Researcher: The site on the arginine repressor from the Enterobacter cloacae complex poses a mixed chemical problem: a binder has to cover hydrophobic and aromatic side chains on a sheet while accommodating exposed backbone and the polar loops around it. The binder here is a nanobody.

The target sequence is: MNPQLRPAPDAARTVSEMVVSVEHNSEFILIHTVAGYGRAVARILDYHQLPEILGVVAGSSIVWVAPRVVKRTALVHKQINYFTQNALIFTKNRLH

The starting nanobody is: QVQLVESGGGLVQAGGSLRLSCAASGSILSAYVAGWYRQAPGKQRELVATIMSNGVPNYADSVKGRFTISRDNAKNTVYLQMNSLKPEDTAVYYCRHMQSRGRRVLDYWGQGTQVTVSS

Backbone model:
């Protein structure tokens, strides 16, 4: 068996593998994703139920996050950055 | 290439109502976020209400319970129903549509409509 053909250990991957950048405009946080992963990132974010997030909408490569308190947008941006670096994902649809 | 067409502003007595509307023309995409902002003389522009494409609204504390934002995605139009108006609601009200094409954020503002609430 060639070890180089063996897939990497199936450790859970972080959301950061699907994220290009996390930005904000002082009112909303914008997550730019790898094309086709916008809705997946949004679903995972929504699953973790971060208390300072009011709402989330996604397209194919972008996620819009509304902070619950606009004055805290920069704080929520930091929380989302931490989330994207540390939150685990499963890349196979048959995982339940 | 997108133009925002605002209507519904004007002069009204305190306790009265106005309905603002804002239609985006020239775009086939629904805004991910649309909303209303206002600016009184000598003050910074402030959020009044926003609504996401999935219908989730957000309101400034000063207007909660009095203002209702809604949208018609098929018409690319956002509405602001303003009830129980107060003199402190007097401002220029700006419509905003935020759209995206792929990863490109497209952020449009209207030219504003005056709302004046007299006592």
């Amino acid at each position: 068996m060639n070890p180089q053909l063996r897939p990497a250990p199936d450790a859970a991957r972080t959301v950061s593998e699907m994220v290009v950048s996390v930005e904000h405009n002082s009112e909303f946080i914008l997550i730019h994703t790898v094309a086709g992963y916008g809705r997946a990132v949004a679903r995972i974010l929504d699953y973790h139920q971060l208390p300072e997030i009011l709402g989330v909408v996604a397209g194919s490569s972008i996620v819009w996050v509304a902070p619950r308190v606009v004055k805290r947008t920069a704080l929520v941006h930091k929380q989302i950055n931490y989330f994207t670096q540390n939150a685990l994902i499963f890349t196979k649809n048959r995982l339940h | 290439q997108v133009q925002l067409v605002e209507s519904g502003g004007g002069l009204v007595q305190a306790g009265g109502s106005l309905r603002l509307s804002c239609a985006a023309s020239g775009s086939i995409l629904s805004a991910y976020v649309a909303g209303w902002y206002r600016q009184a003389p000598g003050k910074q522009r402030e959020l009044v209400a926003t609504i996401m494409s999935n219908g989730v609204p957000n309101y400034a504390d000063s207007v909660k319970g009095r203002f209702t934002i809604s949208r018609d995605n098929a018409k690319n139009t956002v509405y602001l129903q303003m009830n129980s108006l107060k003199p402190e609601d007097t401002a220029v009200y700006y419509c905003r549509h935020m759209q995206s094409r792929g990863r490109r954020v497209l952020d449009y503002w209207g030219q504003g409509t005056q709302v004046t609430v007299s006592s």

Modeller: All the structures and binding outcomes we discuss are computed rather than measured. Numbering is sequential along each chain, with no antibody scheme. At the start, the nanobody's CDR1 and CDR3 surround target Trp64, CDR2 lies along target Leu54 to Val57, and binder Tyr37 and Arg96 engage target Glu27.

Researcher: Can N58W+M98F be regarded as beneficial for engaging the target?

Modeller: Yes, it is predicted to be beneficial, and it becomes the current lead. In CDR2, Asn58 rests against target Leu54. Tryptophan keeps that contact, reaches target Val70 and hydrogen-bonds to the backbone of target Arg68. In CDR3, Phe98 meets target Phe28 and Trp64, as methionine does. Both wider coverage and aromatic pairing could help, but their contributions cannot be separated.

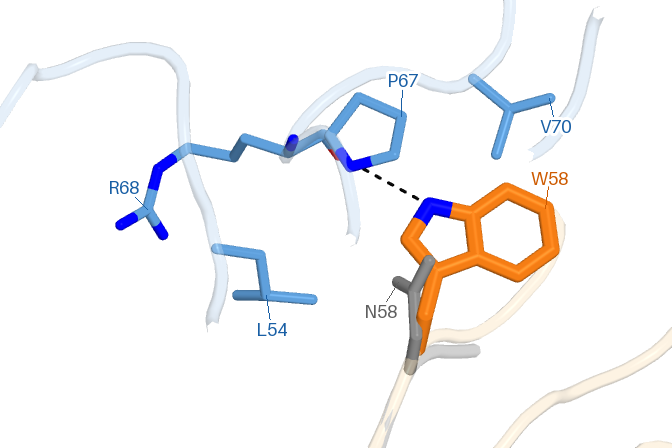
N58W is shown with the old side chain in gray, the new one in orange, and target Leu54, Pro67, Arg68 and Val70 in blue. Dashes in these pictures mark polar contacts in a single prediction; some don't hold up in repeat predictions, and the text doesn't count them.

Researcher: Does the Y32D variant show enhanced affinity over the current lead?

Modeller: Yes, predicted affinity is enhanced, so Asp32 is carried forward. In the lead it replaces, Tyr32 of CDR1 only grazes target Val57 and Trp64. Aspartate sits against Trp64 and hydrogen-bonds to it. A short acceptor for the indole NH probably serves better than a loosely placed ring.

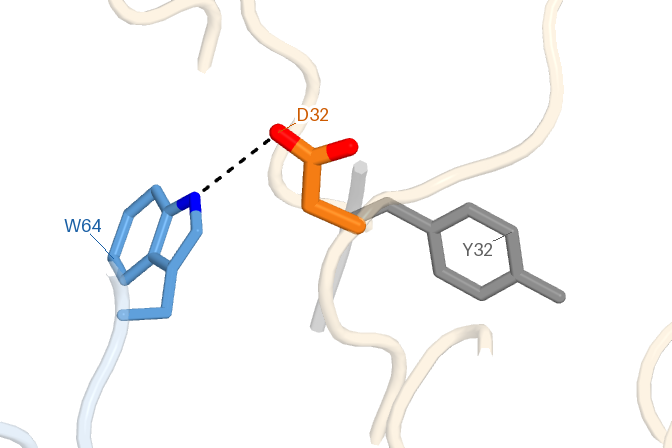
Y32D is shown beside target Trp64.

Researcher: Is the D32H+S53G version a better binder than the current lead?

Modeller: No, it is predicted to be a far poorer binder. In the lead, Asp32 bonds to target Trp64, and Ser53 of CDR2 brushes target Val57. The variant cannot be placed reliably, so its contacts are unknown. Histidine might disrupt the hydrogen bond, or glycine might loosen CDR2.

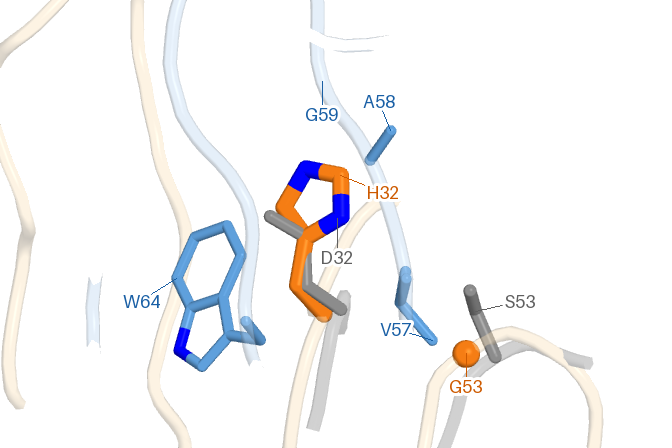
D32H+S53G is shown with target Val57, Ala58, Gly59 and Trp64.

Researcher: Can V56T+P57A be considered beneficial for binding?

Modeller: Yes, the prediction is favorable, and both mutations join the current lead. These CDR2 positions keep their contacts: threonine lies against target Leu54 as valine does, and alanine, like proline, hardly reaches it. Elsewhere, binder Leu47 gains contact with target Val70, and binder Met52 with target Val65. Removing proline's backbone constraint may let the neighbors settle closer, though this pair alone cannot establish that.

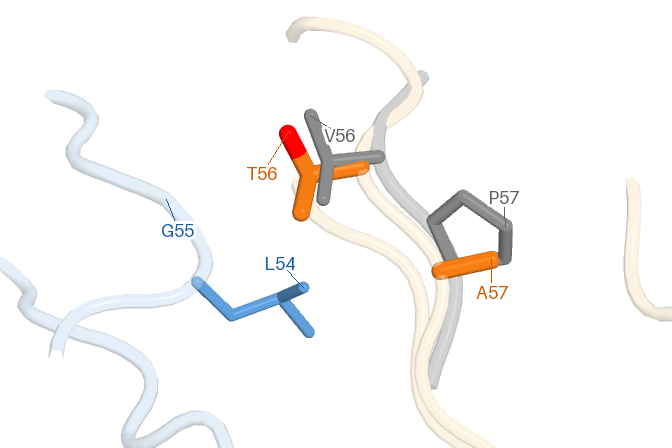
V56T+P57A is shown near target Leu54 and Gly55.

Researcher: Does W58R+R103G enhance affinity over the current lead?

Modeller: No, computed affinity is greatly diminished. Arg58 still meets target Val70 and bonds to the backbone of target Glu27 and Pro67, but gives up tryptophan's contacts with Leu54 and Arg68. In CDR3, Arg103 skims target His32, Ser61 and Ile62, and glycine only the first two. The bond from binder Asp32 to target Trp64 also goes, as does binder Leu47's contact with Val70. The new hydrogen bonds apparently cannot offset these losses, although either mutation could be responsible.

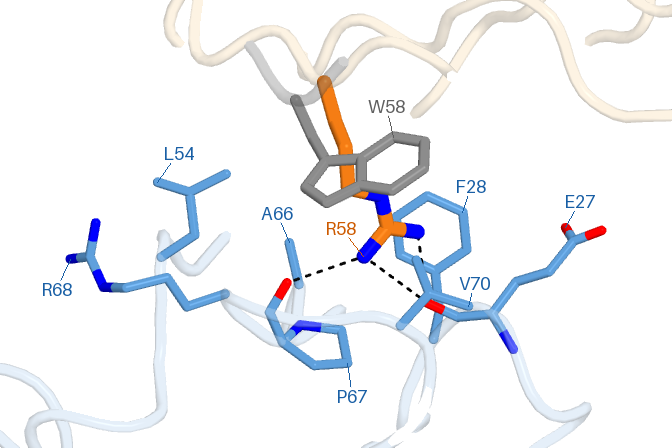
W58R is shown among target Glu27, Leu54, Pro67, Arg68 and Val70.

Researcher: Is the T56V version a better binder than the current lead?

Modeller: No, they are predicted to be on par, so Thr56 stays. Restoring valine keeps the contact with target Leu54 and adds target Gly55. Threonine's hydroxyl therefore seems dispensable, which points to P57A as the likelier source of the earlier gain.

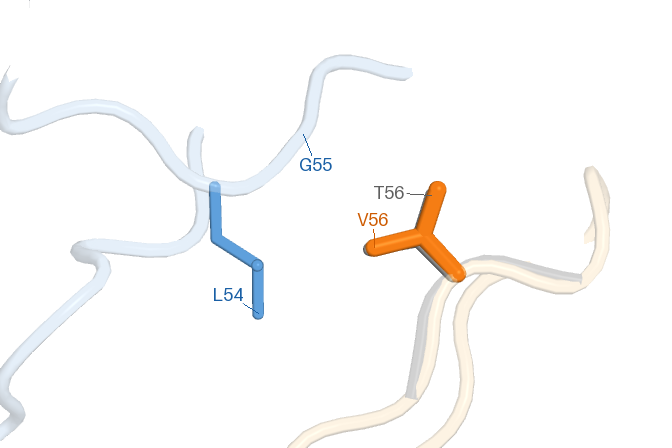
T56V is shown against target Leu54 and Gly55.

Researcher: Can N54M+F98L be regarded as beneficial for engagement?

Modeller: No, it is predicted to be severely detrimental. In the lead, Asn54 of CDR2 hydrogen-bonds to the backbone of target Val56 and leans on Val57, while binder Phe98 presses against target Trp64. Methionine lacks the amide and leucine the aromatic ring. Either loss could matter, but the variant yields no trustworthy bound structure to show which.

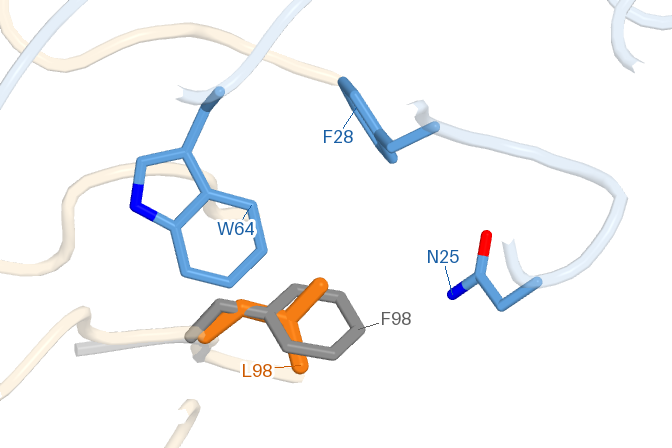
F98L is shown with target Asn25, Phe28 and Trp64, with the variant overlaid on the earlier design's pose.

Researcher: Does the S53R+G102P variant show higher affinity than the current lead?

Modeller: No, its expected affinity is far lower, and its position on the target is uncertain. Binder Ser53 only brushes target Val57, and Gly102 of CDR3 lightly touches target Ser60, Ser61 and Ile62. Such faint contacts do not explain the drop. Arginine's bulk or proline's rigidity may distort a loop.

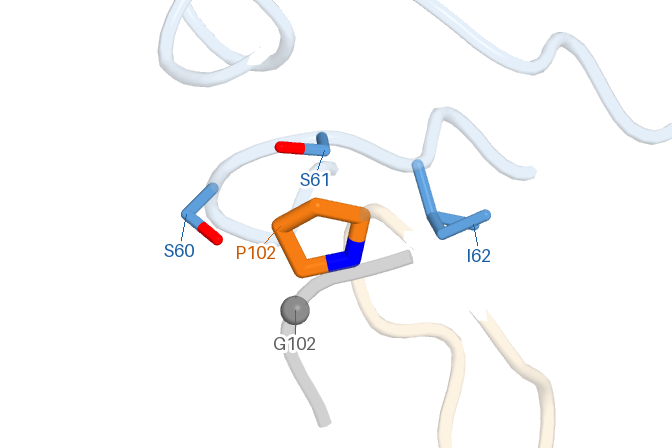
G102P is shown near target Ser60, Ser61 and Ile62, with the variant superimposed on the earlier design's pose.

Researcher: Does W58M+R96E make a better binder than the current lead?

Modeller: No, a much poorer one is predicted, with no dependable binding geometry. Arg96 of CDR3 forms a salt bridge with target Glu27, so glutamate would put like charges together. Methionine also lacks the broad ring and NH through which Trp58 engages target Leu54, Val70 and Arg68. Both are plausible costs.

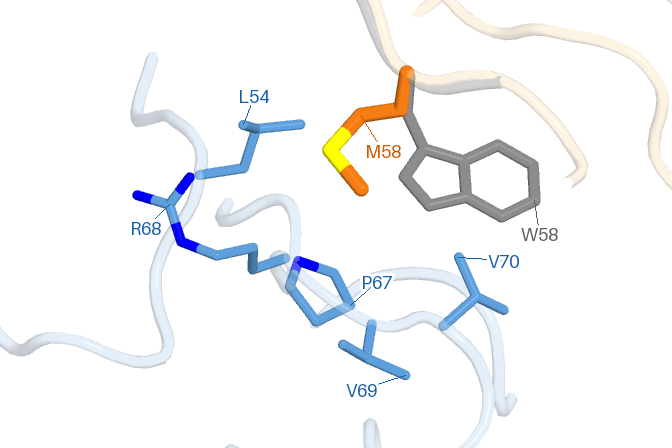
W58M is shown with target Leu54 and Pro67 through Val70, with the variant placed in the earlier design's pose.

Researcher: Is S100M+G102N beneficial for engaging the target?

Modeller: No, it is modelled as strongly detrimental. In the lead's CDR3, Ser100 sits against target Ile62, and Gly102 skirts target Ser60 to Ile62. Enlarging both may crowd this stretch, but without a reliable complex that remains an inference.

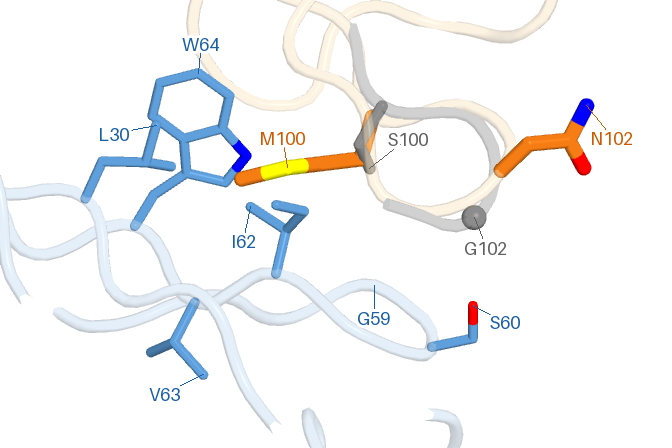
S100M+G102N is shown with target Leu30, Ser60, Ile62 and Trp64.

Researcher: Does S53G+R103T give enhanced affinity over the current lead?

Modeller: No, predicted affinity falls sharply. Gly53 grazes target Val57 just as serine does, and Thr103 exchanges arginine's glancing contacts for a firmer one with target Ser61. The contacts do not account for the result. Every variant so far that alters binder Ser53 or Arg103 fares badly, perhaps through loop shape, but each carries another mutation too.

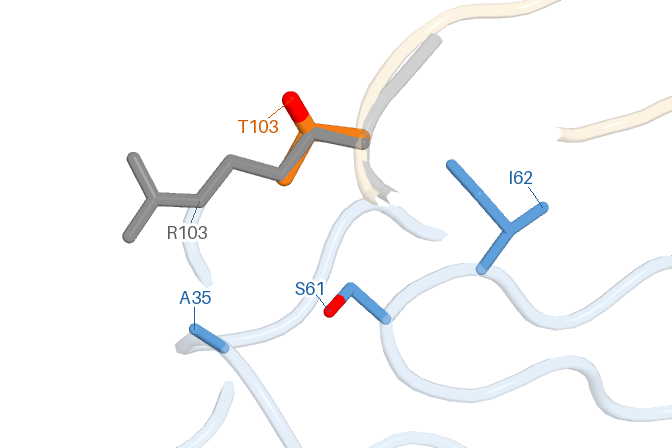
R103T is shown with target Ala35, Ser61 and Ile62.

Researcher: Is the F98Y+S100T version a better binder than the current lead?

Modeller: No, it is predicted to be poorer. Tyr98 keeps phenylalanine's contact with target Trp64, meets Phe28 and hydrogen-bonds to Asn25. Thr100 keeps serine's contact with target Ile62 and adds Trp64. However, binder Val105 loses its contact with Ile62. The extra bulk may shift CDR3 enough to outweigh the additions.

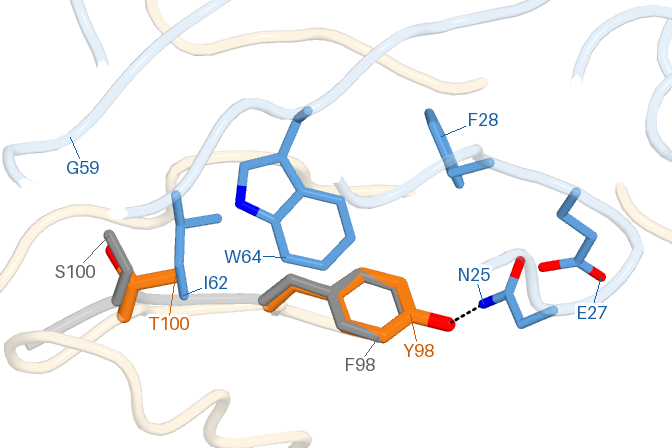
F98Y+S100T is shown among target Asn25, Phe28, Ile62 and Trp64.

Researcher: Can T50Y+G102E be regarded as beneficial?

Modeller: No, the computed effect is detrimental. Thr50 of CDR2 rests on target Phe28, and tyrosine adds target Ala66 and a hydrogen bond to the Glu27 backbone. Glu102, like glycine, only skims target Ser60 to Ile62. Binder Thr56 gains target Gly55, but binder Val33, Leu47 and Met52 lose target Phe28, Val70 and Gly55, respectively. The large ring may push its neighbors off the surface, though glutamate could contribute too.

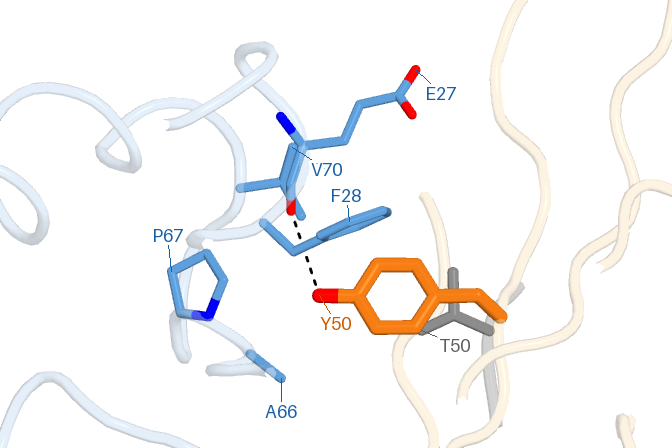
T50Y is shown with target Glu27, Phe28, Ala66, Pro67 and Val70.

Researcher: Does G102P alone enhance affinity over the current lead?

Modeller: No, predicted affinity is greatly diminished, and no bound arrangement is convincing. Glycine has little contact with target Ser60 to Ile62 to lose, so proline probably prevents a backbone shape that CDR3 needs. This mutation would suffice to explain the S53R+G102P result, though that does not clear Arg53.

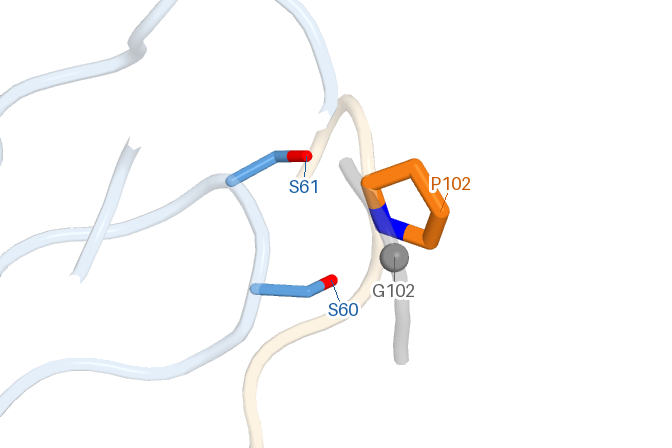
G102P is shown beside target Ser60 and Ser61, with the variant overlaid on the earlier design's pose.

Researcher: Is the N54M version a better binder than the current lead?

Modeller: No, it is expected to bind far more poorly, and its placement is unresolved. Methionine could in principle cover target Val57, but its side chain cannot replace asparagine's hydrogen bond to the target Val56 backbone. That bond likely helps align CDR2 with the strand. Since N54M is so damaging alone, the earlier pairing says little about F98L.

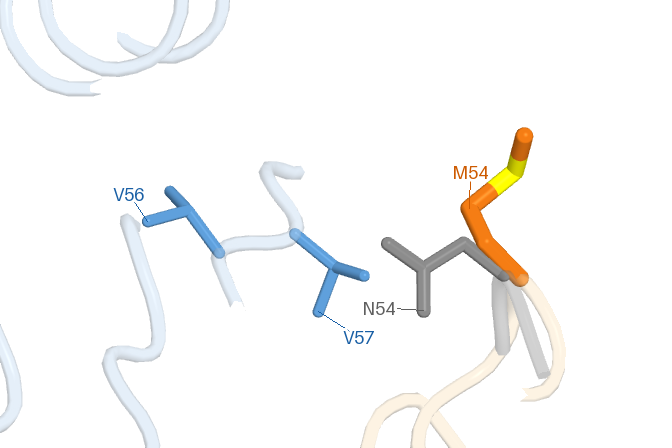
N54M is shown with target Val56 and Val57, with the variant superimposed on the earlier design's pose.

Researcher: Can S53D be regarded as beneficial for engagement?

Modeller: No, it is predicted to be highly detrimental, leaving no reliable complex. Serine's slight touch on target Val57 does not explain that. Variants with glycine, arginine and aspartate here all fare badly, so a role for serine in shaping CDR2 fits better than bulk or charge alone. Only aspartate is isolated, however.

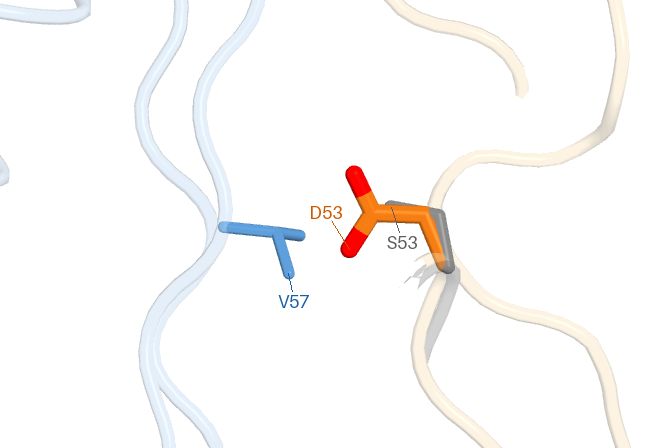
S53D is shown beside target Val57, with the variant placed in the earlier design's pose.

Researcher: Which design is best overall?

Modeller: The one carrying Y32D+V56T+P57A+N58W+M98F. It is predicted to bind far better than the start, and its interface is modelled with confidence.

Its sequence is: QVQLVESGGGLVQAGGSLRLSCAASGSILSADVAGWYRQAPGKQRELVATIMSNGTAWYADSVKGRFTISRDNAKNTVYLQMNSLKPEDTAVYYCRHFQSRGRRVLDYWGQGTQVTVSS

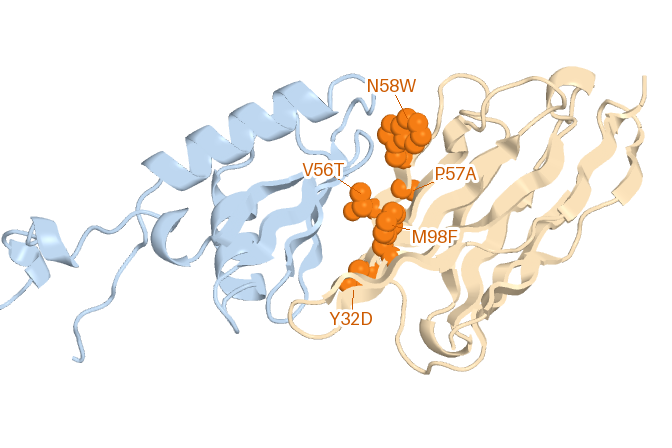
The whole final complex is shown with the target in pale blue, the binder in pale orange, and side chains that differ from the start as orange spheres.

Researcher: What does this target want from a binder?

Modeller: The predictions favor hydrophobic coverage with well-placed polar partners. Target Trp64 is surrounded by the binder's nonpolar Val33, Met52, Phe98 and Val105, with Asp32 as a short hydrogen-bond acceptor. A large aromatic donor, Trp58, spans target Leu54 and Val70 and bonds to the Arg68 backbone. Binder Asn54 supplies an amide for the target Val56 backbone, while Tyr37 and Arg96 offer target Glu27 a hydroxyl and a positive charge, though Tyr37 is never varied.

Around these, the predictions favor compact binder residues: threonine or valine at 56, alanine at 57, serine at 53 and glycine at 102. They argue directly against Met54, Asp53 and Pro102. Less certainly, because the mutations come in pairs, they discourage enlarging positions 50, 98 and 100, reversing the charge at 96, or replacing Asp32, Trp58 or Arg103. An added hydrogen bond appears to be a poor trade when established packing is lost with it.